Q: The target is a tyrosine-protein phosphatase from Erysipelotrichales.

Target sequence: MITKKSTKEEVYNSAWFIRKGYKIMPFDNLAYKQLFQLIKEKDGILFHCGSGKDRTGLFAALLLKLFDCDEKTIYADYLYSNKSVEKDLMPRLVQSDFTDEIKEMLLYVCSVHEELLKSSFDEILKRYSSFDEYFEKEYAIDKEVKENLIKKYCHEK

Starting minibinder: QFHPPPLYRPEGGDPEEILAAMQAFKKEVSEEGDPDAELTVVNLDAEDENGISVTIVNAKDIPV

Folding the sequences together gives this model.
Amino acid sequence: MITKKSTKEEVYNSAWFIRKGYKIMPFDNLAYKQLFQLIKEKDGILFHCGSGKDRTGLFAALLLKLFDCDEKTIYADYLYSNKSVEKDLMPRLVQSDFTDEIKEMLLYVCSVHEELLKSSFDEILKRYSSFDEYFEKEYAIDKEVKENLIKKYCHEK
Amino acid sequence: QFHPPPLYRPEGGDPEEILAAMQAFKKEVSEEGDPDAELTVVNLDAEDENGISVTIVNAKDIPV
Repeated sequence: MITKKSTKEEVYNSAWFIRKGYKIMPFDNLAYKQLFQLIKEKDGILFHCGSGKDRTGLFAALLLKLFDCDEKTIYADYLYSNKSVEKDLMPRLVQSDFTDEIKEMLLYVCSVHEELLKSSFDEILKRYSSFDEYFEKEYAIDKEVKENLIKKYCHEK
Repeated sequence: QFHPPPLYRPEGGDPEEILAAMQAFKKEVSEEGDPDAELTVVNLDAEDENGISVTIVNAKDIPV
């Protein structure tokens, strides 16, 4: 956790850790496997996180990827969570006695970033020949299951 | 055209946004004639040995 007394080094290390996590989260992820299984089995799903934006934001991006959503829409949905950073964090930073450098680093660490999501997608394509292969190997979602899920969750084609 | 299912709110599980999503589900299934439909609520941050936390909520039990 980053606090008012956090050093520059502690803020930097937190940002590095978050970046590294995006290259790990898409693979062998029990929570994601369970949630994709629920999505296959249930008709209504609400998923959320209690405190973090990265795990849930990445899952939502992967779900939109499975549904063949265009890249612009996927990144826009992912970046939408930054509205809460502006609303909740910025006033606290204005009132703080942190230096401008530390404030900027805190905003960076608490926000989601396009390059982080891109690093997950790039890592997937390093390990799998396609996103279709990724979904099949990690989650047992072949093309037939994918088409059934698209019919179930996508309206009016 | 793609319309995502009920999704995570950007504010990390803001209770008001979660309730609004549940109420939207209740309205939708009631209009479809299935007021006893079940909503599966998943918290990705509530990790235990099973990975996620899952709660099943009947639409009739969601406050209006």

A: All structures and binding effects here are model predictions, and experiments might show something different.

Q: What do the binder swaps Q1->M and Y8->K do?

A: They are predicted to destabilize the complex severely, leaving no reliable pose. Q1 only grazes the target, whereas Y8, in the first strand, lies against target F47, H48, C49 and T56. Losing that aromatic ring is the likelier cause.

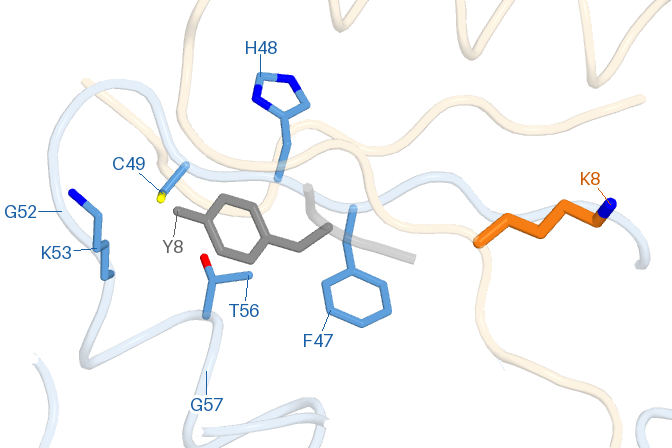
Y8->K overlaid on the earlier pose near target F47, H48 and T56, with old side chains gray, new ones orange and target residues blue. These views use one predicted model apiece and draw its polar contacts as dashes; some don't hold up in repeat predictions, and the text doesn't count them.

Q: What about Q1->D, T40->L and N43->L?

A: Predicted affinity falls steeply, again without a trustworthy pose. In the template's second strand, T40 pairs backbones with target G44 and L46, and N43 touches target H48. The swaps may disturb this pairing, but their effects cannot be separated.

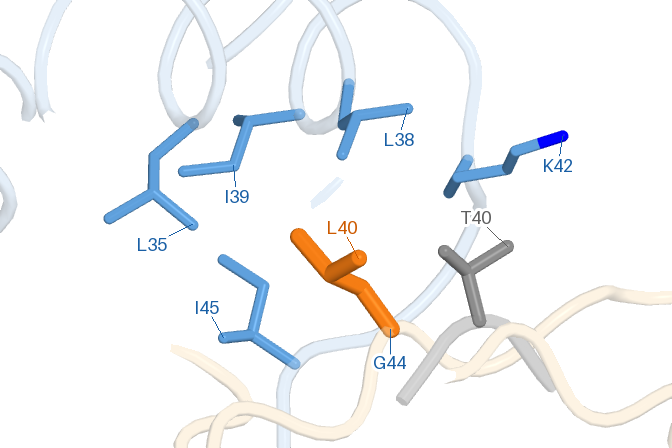
T40->L beside target L38, G44 and I45.

Q: And P4->F, P10->S and E11->P?

A: This is a predicted gain, and the variant becomes the template. F4 reaches hydrophobic target residues L64 and F67. S10 forms a backbone hydrogen bond with target F47, plausibly because serine has the amide hydrogen proline lacks. P11 rests on target T56 and S81, removing a negative charge near target D88. Any of these could contribute.

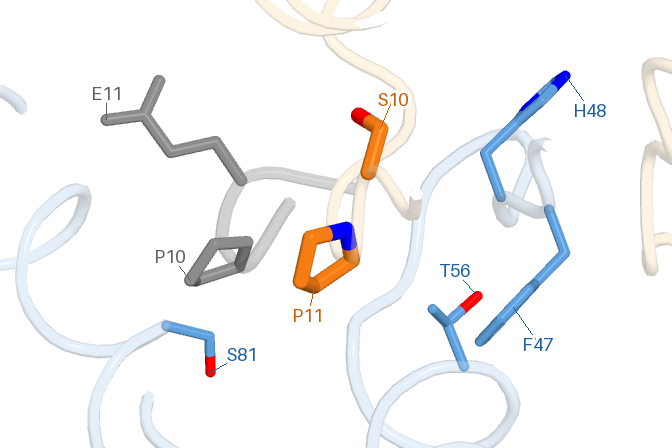
P10->S and E11->P near target F47, T56 and S81, with the old binder overlaid on the new pose.

Q: How do L7->V and F25->L fare?

A: They bring a large predicted loss. L7 nestles among target I39, I45, F47, L63 and Y153, while the shorter valine reaches only F47 and Y153. An underfilled pocket probably outweighs the new contacts of helix residue L25 with target G44 and I45.

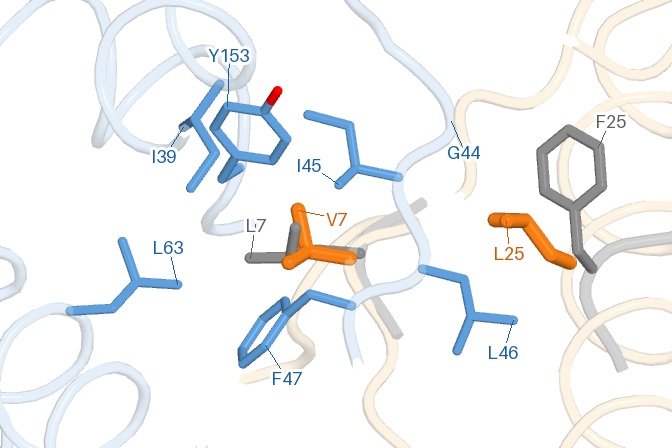
L7->V and F25->L among target I39, G44, I45, F47 and L63.

Q: What happens with P5->H and P11->E?

A: Predicted affinity holds steady, so the template stays. H5 only brushes the target. E11 keeps proline's contacts and hydrogen-bonds to target S81, suggesting that proline is not essential there.

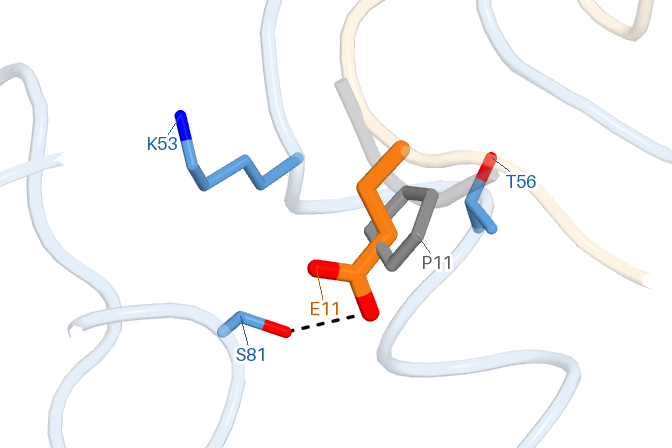
P11->E near target K53, T56 and S81.

Q: And F2->Y with D45->Y?

A: The predicted effect is roughly neutral. Y2 loses steady contact, and Y45 trades aspartate's salt bridge with target R55 for a backbone hydrogen bond. That charge pair appears dispensable.

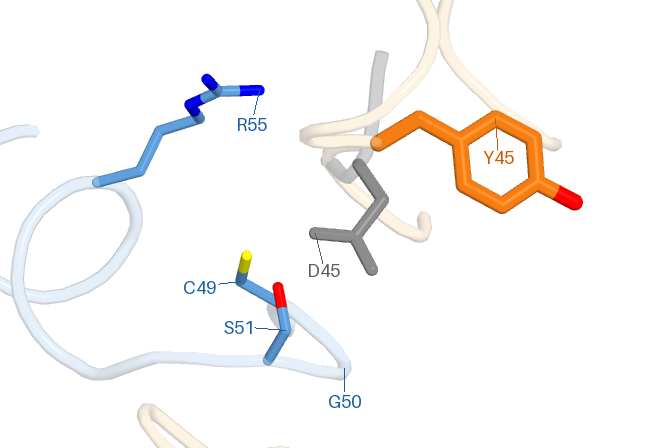
D45->Y beside target G50, S51 and R55.

Q: What does P6->N do alone?

A: It is predicted to stabilize the complex and is carried forward. This loop position keeps its backbone bond to target I45 but sheds packing on D43, G44 and Y153. Binder F2 gains contacts with target F47, A60 and L63. Perhaps removing proline's constraint lets the N-terminus settle differently; the local contacts don't explain the gain.

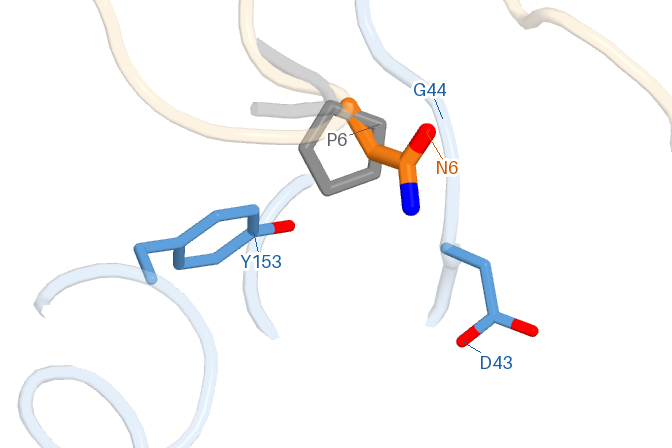
P6->N near target D43, G44 and Y153.

Q: What about N6->W, V42->I and G51->F?

A: Predicted stability hardly moves, and the template stands. W6 recovers proline's packing, strand residue I42 adds contacts with target L38 and I45, and F51 only skims the surface. Extra hydrophobic bulk brings no evident net benefit.

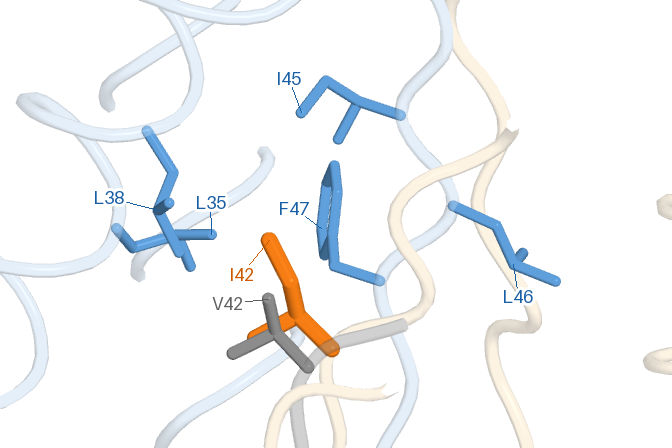
V42->I among target L35, L38, I45 and F47.

Q: And N6->S with R9->L?

A: Predicted affinity drops sharply. S6 keeps the backbone bond to target I45. In the first strand, R9 lies along target F47, T56 and A60 and forms a salt bridge with D77; leucine retains only F47. Losing arginine's reach and charge is a plausible cause.

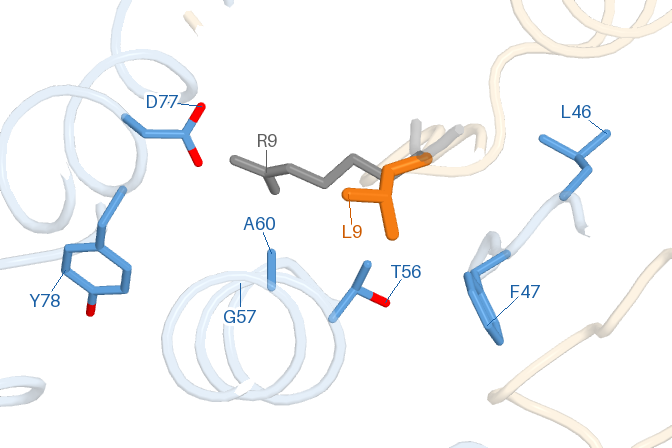
R9->L near target F47, T56, A60 and D77.

Q: How about G12->T, E38->M and T40->P?

A: They are predicted to destabilize the complex. T12 touches target S84 but loses glycine's backbone bond to target G52, and M38 finds no steady partner. P40, lacking an amide hydrogen, loses the bond to target G44. Weaker backbone pairing may be responsible.

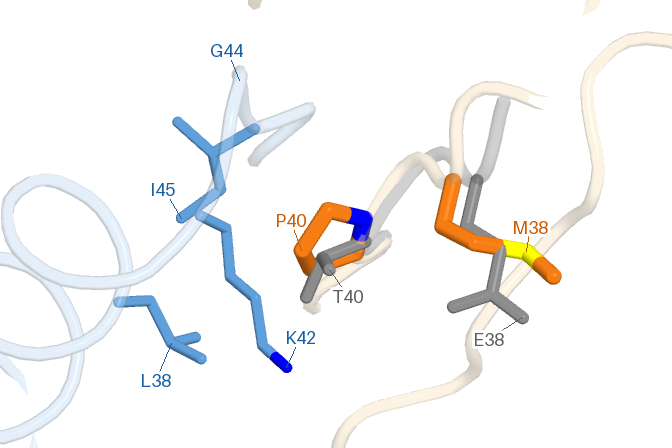
T40->P and E38->M near target K42, G44 and I45.

Q: What does S10->A do?

A: Predicted affinity is essentially unchanged, and serine stays. Alanine makes the same backbone bond to target F47, so the hydroxyl seems unnecessary.

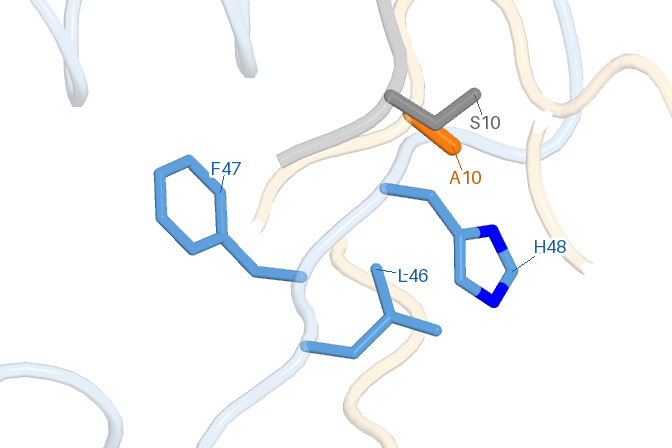
S10->A beside target L46, F47 and H48.

Q: What of R9->P, F25->Y and I52->T?

A: The result is a predicted loss. Y25 touches target G44, and loop residue T52 exchanges packing on target Q34 for hydrogen bonds. P9 gives up target T56, A60 and the D77 salt bridge, which may outweigh those additions.

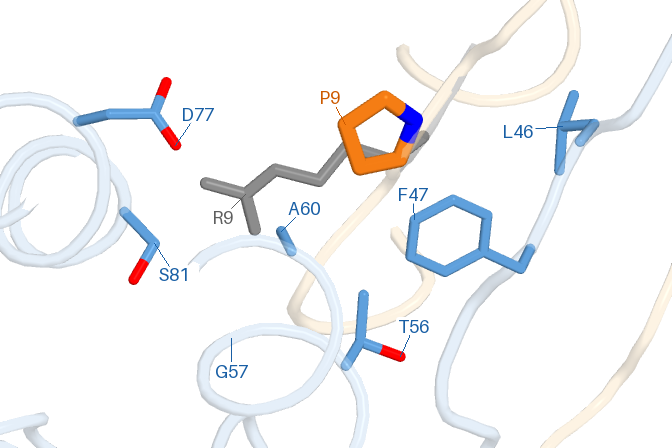
R9->P near target F47, T56, A60 and D77.

Q: And R9->H, L44->Q and V54->W?

A: Predicted affinity falls. H9 has a hydrogen bond to target D77 in place of the salt bridge. Q44, just past the second strand, hydrogen-bonds to target T56 but puts a polar group against hydrophobic L35. Either could cost more than W54 gains by touching target L38.

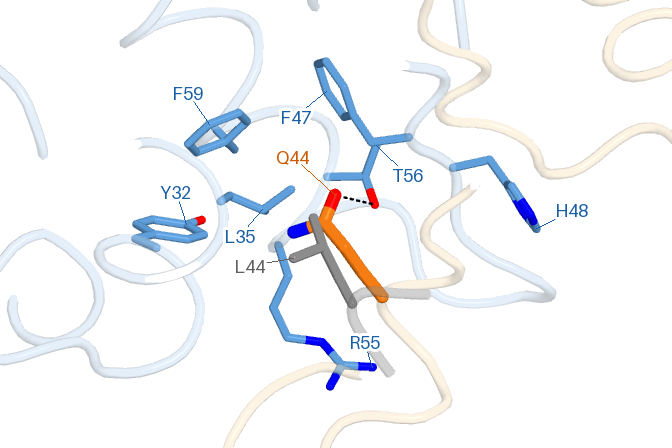
L44->Q near target L35, R55 and T56.

Q: What follows from R9->E and L39->W?

A: The pair is predicted to destabilize the complex greatly. E9 puts a negative charge beside target D77, probably causing repulsion. W39 loses leucine's close fit against target G44, I45 and L46, perhaps through excess bulk.

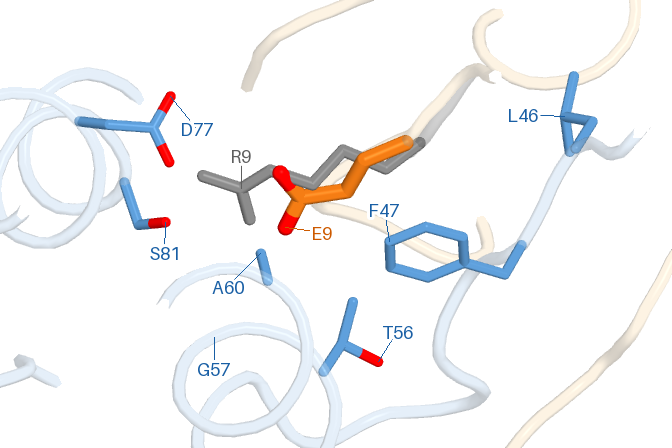
R9->E near target F47, T56 and D77.

Q: How does P5->H do with N50->D?

A: Predicted affinity rises, making this variant the template. H5 lies against target Y153 and H155 and forms a backbone bond with Y153, while loop residue D50 bonds through its backbone to target Q34. P5->H was earlier part of a neutral pair, so its benefit may depend on context, or D50 may be responsible.

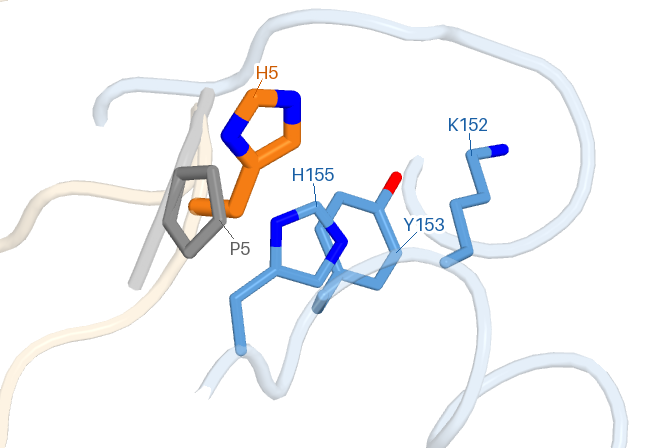
P5->H beside target K152, Y153 and H155.

Q: What about L7->I, R9->K and L44->Y?

A: There is a large predicted loss. K9 preserves the salt bridge to target D77, and Y44 leaves target T56 while reaching A31 and Y32. I7 loses target I45 and F47. As with valine, branching next to the backbone may suit this pocket poorly, though no swap is isolated.

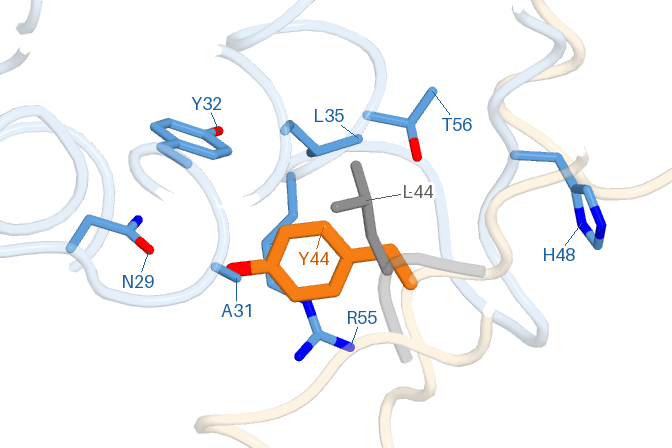
L44->Y among target A31, Y32, L35 and R55.

Q: And F2->D, T40->I and L44->F?

A: The complex is predicted to be less stable. D2 loses phenylalanine's contacts with target C69 and C154. I40 adds packing on target L38, I39 and K42, and F44 on target F47 and F59, but binder L7 and P11 lose contacts. The larger side chains may nudge the binder out of position.

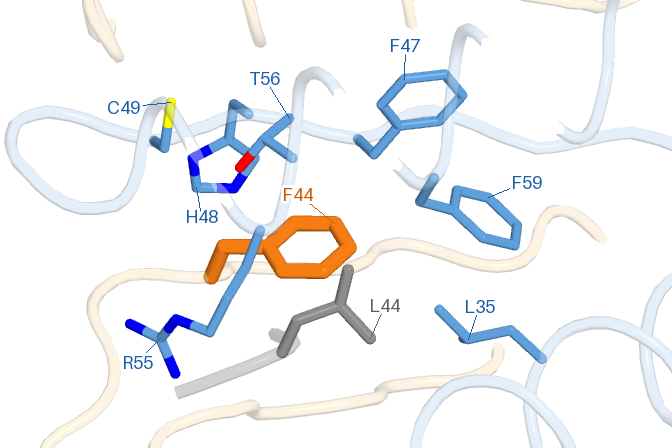
L44->F among target L35, F47, T56 and F59.

Q: Which design comes out best?

A: It carries P4->F, P5->H, P6->N, P10->S, E11->P and N50->D, with a large predicted gain over the start and a confidently modelled interface.

Final sequence: QFHFHNLYRSPGGDPEEILAAMQAFKKEVSEEGDPDAELTVVNLDAEDEDGISVTIVNAKDIPV

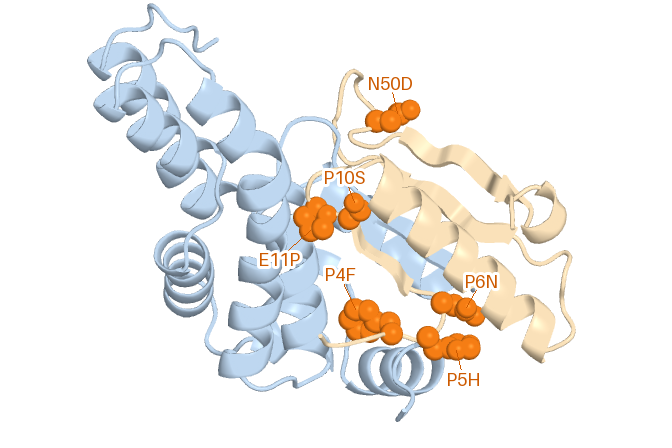
The final complex, with target pale blue, binder pale orange and side chains changed from the start as orange spheres.

Q: What does this target want from a binder?

A: The predictions favor backbone pairing along both sides of the target's G44 to H48 strand, supplied by binder residues 6, 8 and 10 on one side and 40, 42 and 44 on the other. Serine or alanine serves at 10, and asparagine is preferred to proline at 6.

Among binder side chains, they favor leucine at 7 for the pocket around target F47 and L63, tyrosine at 8, and arginine at 9 facing target D77. Leucines at 39 and 44 and threonine at 40 fit the hydrophobic surface along the target strand. F4 covers target L64 and F67, and H5 meets target Y153. Positions 11 and 45 appear more tolerant.

The predictions argue against branching next to the backbone at 7, lysine at 8, neutral or acidic residues at 9, proline at 40, and extra bulk at 39 or 44. These warnings all come from combined swaps, so each remains an inference.